# Mutating a nanobody against a FeoA family protein

Our target was a FeoA family protein from an unclassified Hydrogenobaculum: MRLVEATQDKELKIKGYVVKGHNENPGWKRKLISMGIVPGVSVKILRKDDRNMILKVYNSRISICNCLADKVEVE

We began with this nanobody, numbered sequentially along its chain: QVQLVESGGGLVQAGGSLRLSCAASGFTLSSYDLYWYRQAPGKEREWVAAILSGDDSTEYADSVKGRFTISRDNAKNTVYLQMNSLKPEDTAVYYCYVLYEGEYWGQGTQVTVSA

In silico complex, binder last:
């Protein structure tokens, strides 16, 4: 499922991105990677509204827009 | 069969350097993103560095930026992690990871940085 659709306060595992080709490196993918939102990492949604969410990644809290959350696959 | 094998770990004094290798077999490594992770005792596994397929662009965690350099040797189907200015906080088991047609983790290589 997409991170934007995921349940708040549940531990989620990043599975990948919505890019179909493995040779595609759009700016939003690189931004997610630079923030530590990468495959195999666990995250938790601490708060979300209709535009943004706050993620717990390790011991850090980061804010991302729902547009970026819609590019991330989780389980 | 698809396999990732890390090597190059060891014991080093603070301020020293190590170069880790991740050798791949069973697939062409340059066609896939490769990620380095590490896990210290009692802590969660954390992302360290990535080298992306296509353009070989690289990304680093803030804690290692400027000290670690990731590179790829396509002829050897191997990715390297050059670790400079090592700190005791860098002590961990280091893993390489690829999402090929499933998740593939290497076995890990221990890096120990003494004060």

Every structure here, and every verdict on whether a mutation helped, hurt or preserved binding, was computed rather than measured.

## Step 1: Y32->N/S53->N

We first tried Y32->N/S53->N, in CDR1 and CDR2, and got a comparable predicted binder, so the starting design remained the running best. Binder Y32 had rested against target H22, while S53 hydrogen-bonded to that histidine's backbone. N32 found no steady partner, and binder S31 also let go of H22. But N53 bonded to target E24, perhaps offsetting those losses.

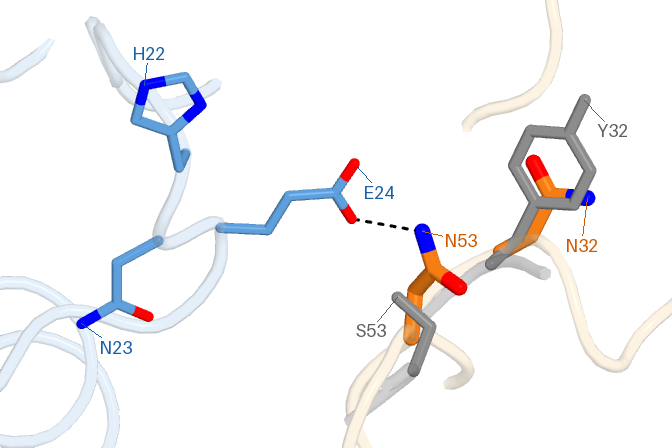
Y32->N/S53->N near target H22, N23 and E24, with old side chains gray, new ones orange and target residues blue. The close-ups each come from a single predicted structure, whose polar contacts are dashed; the text counts only contacts that most of the models share.

## Step 2: S57->E

With S57->E in CDR2, the nanobody was neither a better nor a poorer predicted binder, and serine stayed. It had only grazed target N25 and R30, whereas glutamate lay against R30 and formed a salt bridge. Why no gain? Possibly the cost of pulling those charges out of water cancelled their attraction.

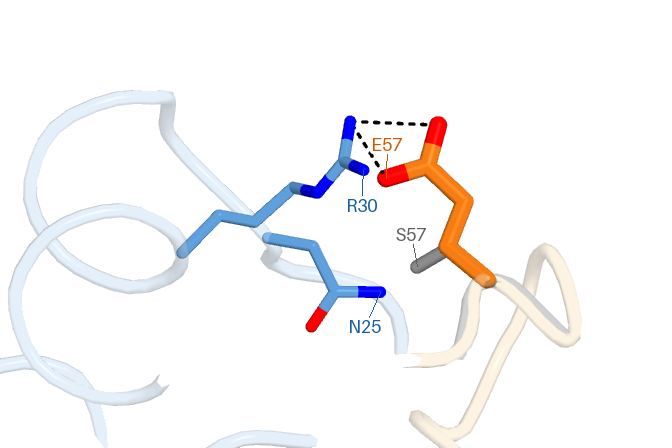
S57->E beside target N25 and R30.

## Step 3: L52->R

L52->R, also in CDR2, gave a far poorer predicted binder and was dropped. Leucine had nestled against target N25 and I33; the arginine variant could not be placed reliably. A long, positive side chain probably suited neither the hydrophobic I33 nor the target's nearby R30.

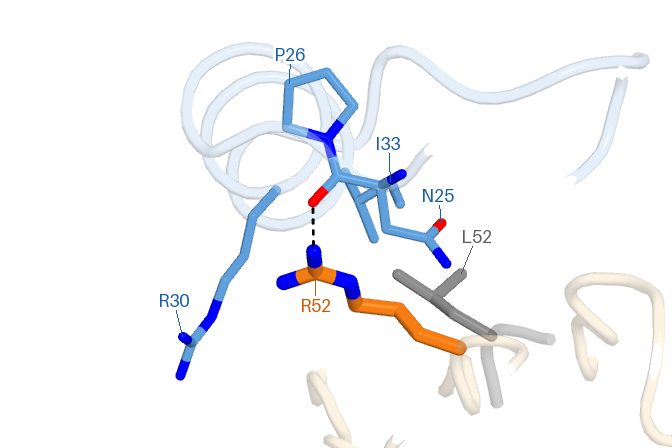
L52->R with target N25, P26, R30 and I33.

## Step 4: S53->Q/L99->V

S53->Q/L99->V, in CDR2 and CDR3, made a better predicted binder, which became the running best. Q53 gave up serine's bond to target H22 but kept the backbone hydrogen bond to N25. V99, like the leucine before it, hardly reached the target.

Elsewhere, binder Y37 shifted from target V38 to V41, binder Y97 met target G40, and binder D55 settled against target N25. That repacking may explain the gain, though we could not credit either mutation alone.

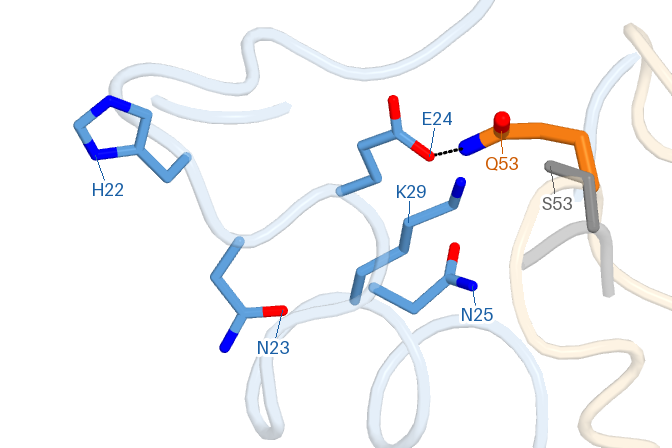
S53->Q beside target H22, N23, E24, N25 and K29.

## Step 5: D33->N/Y97->A

Next came D33->N/Y97->A, a much poorer predicted binder that we discarded. In CDR1, D33 had formed a salt bridge with target K29; in CDR3, Y97 had covered target P39 and G40. The variant had no dependable binding geometry. Losing the charge, the ring or both could have been responsible.

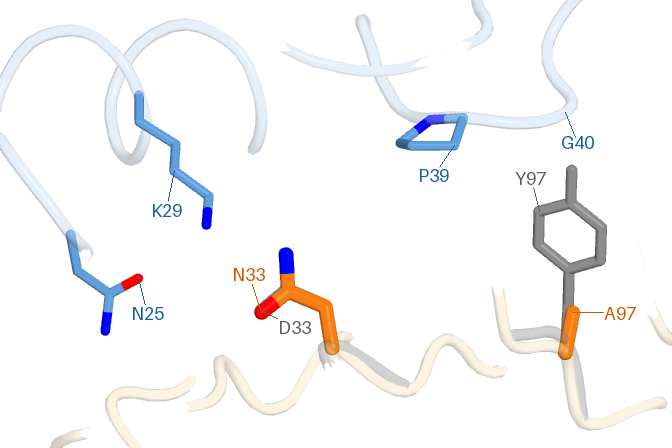
D33->N/Y97->A laid onto the earlier pose, with target N25, K29, P39 and G40.

## Step 6: D33->A

D33->A alone produced a far poorer predicted binder, so aspartate stayed. Alanine could not pair with target K29, and no convincing complex emerged. This mutation isolated the position, and it suggested that the salt bridge was an anchor.

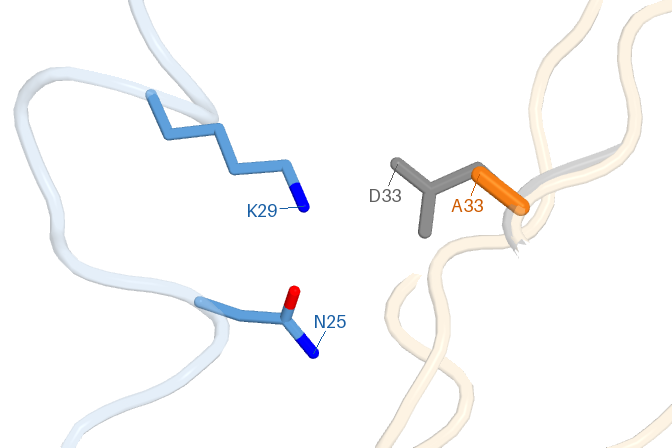
D33->A overlaid on the earlier pose, near target N25 and K29.

## Step 7: Y97->W

Y97->W left us with a poorer predicted binder and was not kept. Tyrosine had lain across target P39 and G40, but tryptophan held only P39. Binder Y37 also slipped from target V41 back to V38. The larger ring apparently fitted this stretch less well.

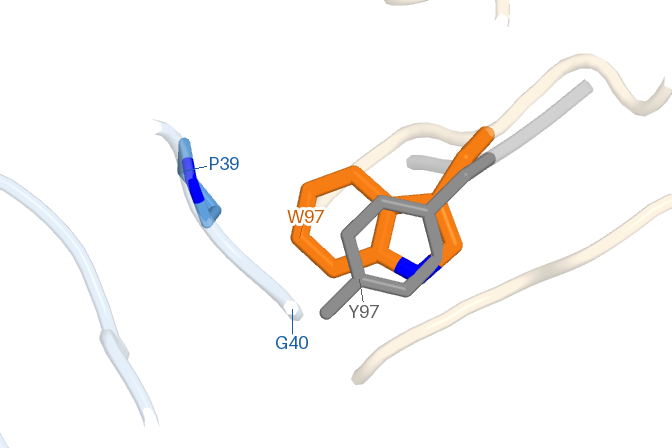
Y97->W against target P39 and G40.

## Step 8: Y35->E

In CDR1, Y35->E yielded a much poorer predicted binder, and we kept tyrosine. Its ring had sat on target V38 and P39; with glutamate, the nanobody's placement became uncertain. Those nonpolar side chains presumably offered a charge nothing in return for its lost water.

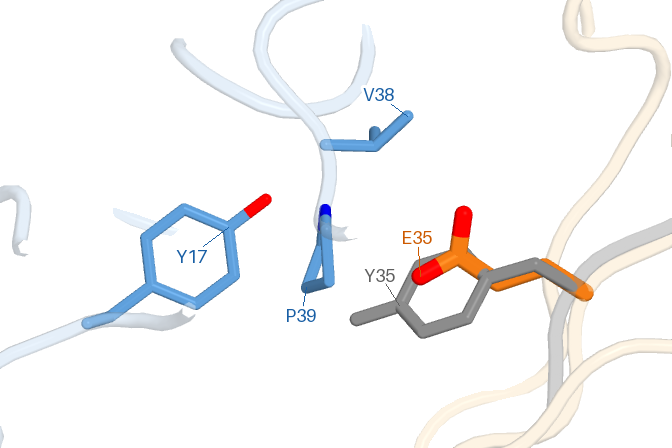
Y35->E superimposed on the earlier pose, with target Y17, V38 and P39.

## Step 9: A50->Y/L52->S

The CDR2 pair A50->Y/L52->S was a far poorer predicted binder and went no further. Where alanine had merely brushed target I33, Y50 pressed against it and hydrogen-bonded to N25. However, S52 lost leucine's packing against target N25, K29 and I33, and binder Q53 and D55 lost their bonds to N25. The new ring may have disturbed the loop, or simply failed to make up for the leucine.

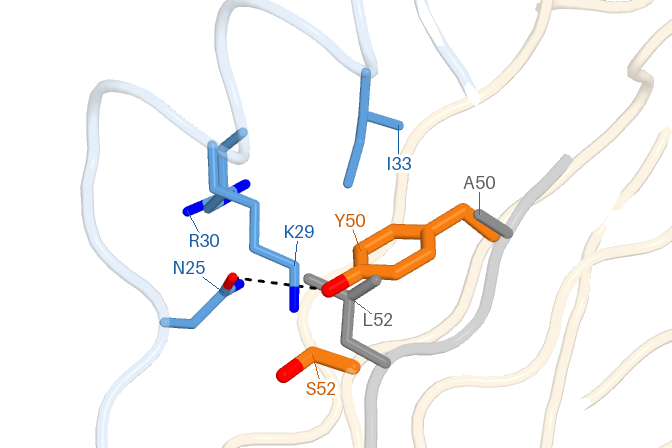
A50->Y/L52->S among target N25, K29, R30 and I33.

## Step 10: D33->G

When we tried D33->G, we got a much poorer predicted binder and set it aside. The salt bridge to target K29 was gone, and so was any trustworthy pose. Glycine might have loosened CDR1, but the missing carboxylate was the simpler explanation, since alanine had fared similarly.

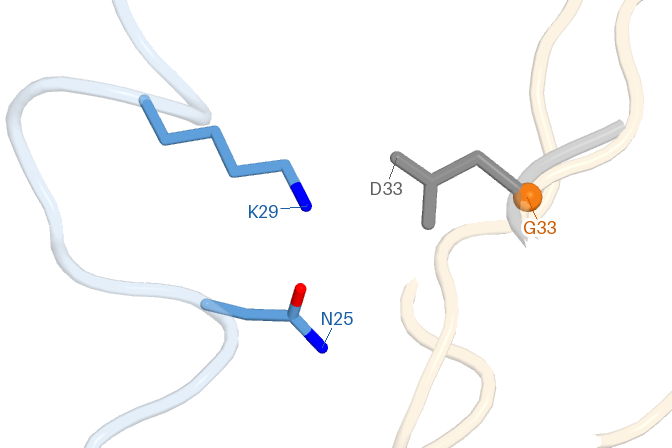
D33->G placed on the earlier pose, beside target N25 and K29.

## Step 11: Y35->K/D55->V

Y35->K/D55->V made a far poorer predicted binder, leaving the running best unchanged. The mutations removed the ring on target V38 and P39, along with a CDR2 hydrogen bond to target N25, and no reliable complex was found. Both charges had now fared badly at binder position 35, although here valine may have shared the blame.

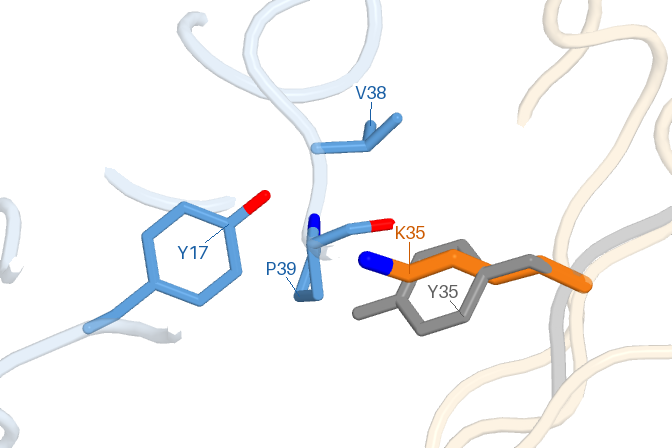
Y35->K laid onto the earlier pose, near target Y17, V38 and P39.

## Step 12: D33->A/G54->N

Combining D33->A/G54->N gave a much poorer predicted binder, which we dropped. G54, in CDR2, had made no lasting target contact, and the variant could not be positioned with confidence. Asparagine there evidently did not compensate for losing the bridge to target K29.

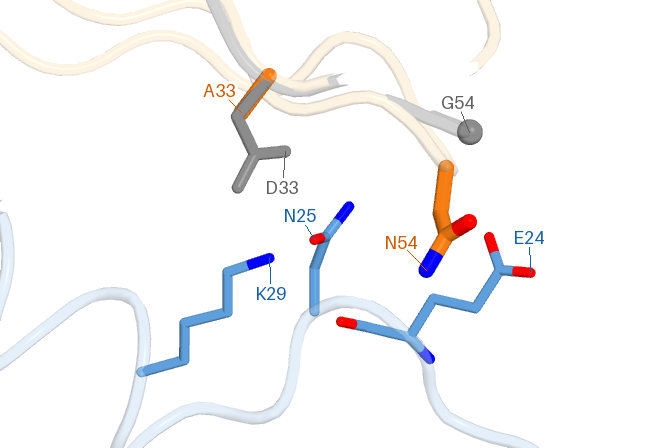
D33->A/G54->N overlaid on the earlier pose, with target E24, N25 and K29.

## Step 13: E59->F

E59->F, in CDR2, was a better predicted binder and took over as the running best. Glutamate had leaned on target R30 and I33 and formed a salt bridge with R30. Phenylalanine kept the packing, while binder D55 picked up a bridge to R30. Binder Y37 also gained contact with target G40 and a hydrogen bond to the V41 backbone.

So the arginine still had a partner, and the ring plausibly made a better cover for the isoleucine and the arginine's hydrocarbon stem.

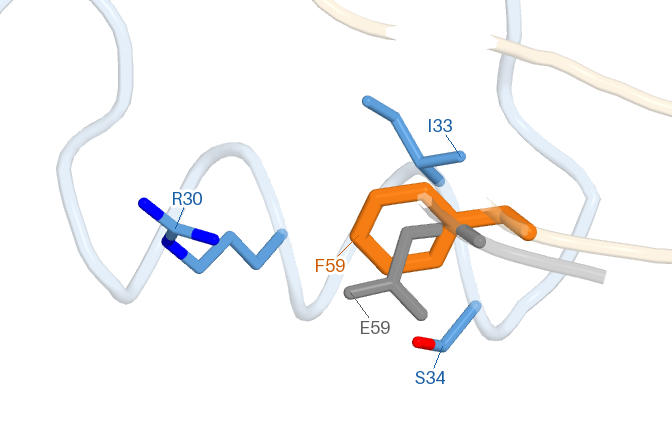
E59->F beside target R30, I33 and S34.

## Step 14: D33->T/Q53->D

From D33->T/Q53->D we obtained a poorer predicted binder, and kept neither mutation. D53 traded glutamine's packing on target E24 for added hydrogen bonds to N25 and the N23 backbone. Meanwhile, T33 lost the bridge to target K29, binder L52 left target I33, and binder Y37 lost its bond to target V41. A pose survived without D33 this time, but the new contacts seemingly did not cover the losses.

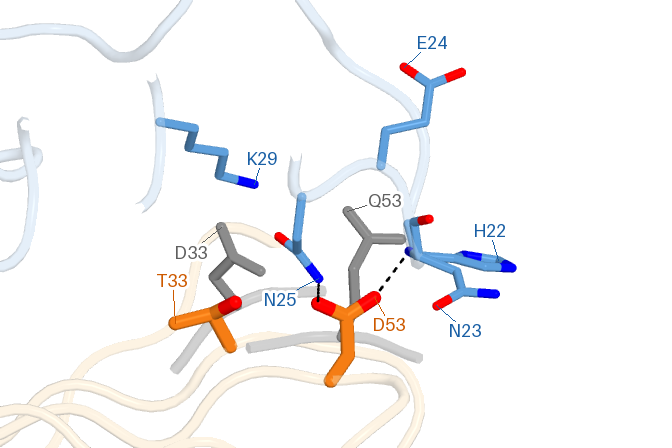
D33->T/Q53->D with target H22, N23, E24, N25 and K29.

## Step 15: L29->A/Y100->I

L29->A/Y100->I, in CDR1 and CDR3, produced a better predicted binder and became the running best. Neither position touched the target steadily, before or after. Binder Y97 gained a hydrogen bond to the backbone of target G40, hinting at an indirect effect on loop shape, but the mutated residues' own contacts did not explain the result.

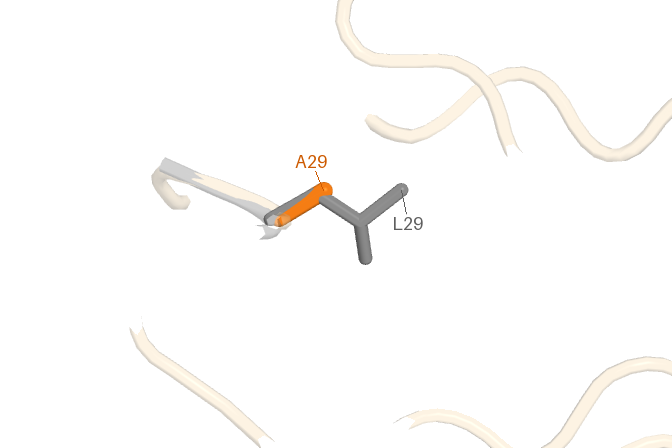
L29->A, with no target residue close enough to be drawn.

## Step 16: F59->E/Y97->S

With F59->E/Y97->S we had a poorer predicted binder, and the running best stood. Phenylalanine had contacted target R30 and I33; the returning glutamate reached only I33, without its former salt bridge. S97 lost tyrosine's hold on target P39 and G40, and binder Y37 withdrew from G40 and V41. Either missing ring could have mattered.

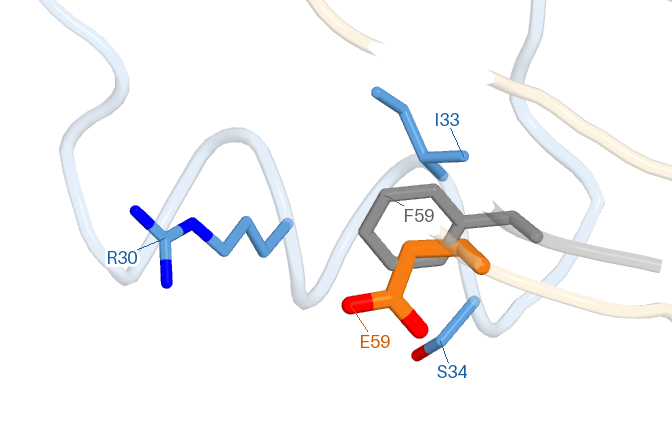
F59->E near target R30, I33 and S34.

## What this target wanted

The overall best design carried L29->A/S53->Q/E59->F/L99->V/Y100->I. It was a far better predicted binder than the start, with a confidently modelled interface.

This was its sequence: QVQLVESGGGLVQAGGSLRLSCAASGFTASSYDLYWYRQAPGKEREWVAAILQGDDSTFYADSVKGRFTISRDNAKNTVYLQMNSLKPEDTAVYYCYVVIEGEYWGQGTQVTVSA

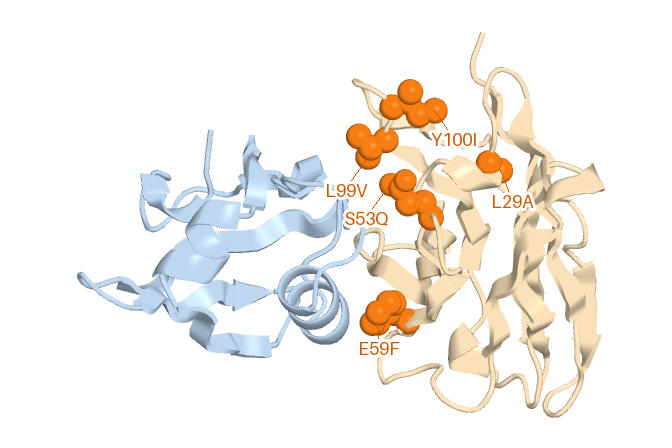
The final complex, with the target pale blue, the binder pale orange and side chains that differ from the start as orange spheres.

So what did the predictions favor? Along the target's V38 to V41 stretch, they favored tyrosines at binder positions 35, 37 and 97, all providing packing, with Y37 and Y97 also bonding to the target backbone. Around target I33, they favored hydrophobic side chains, namely binder L52 and F59. Framework W47 lay there too, though we never varied it.

Among the charges, the clearest preference was for aspartate at binder position 33, opposite target K29. Binder Q53 and D55 held target N25, and D55 also paired with target R30. Binder E103 bridged to target K13, but its importance went untested.

The predictions argued against replacing binder D33, putting a charge at 35 or 52, or enlarging Y97 to tryptophan. Small side chains at 52 and 97 also fared badly, though only ever alongside another mutation. And an extra salt bridge from position 57 brought no predicted gain: a new contact did not by itself make a better predicted binder.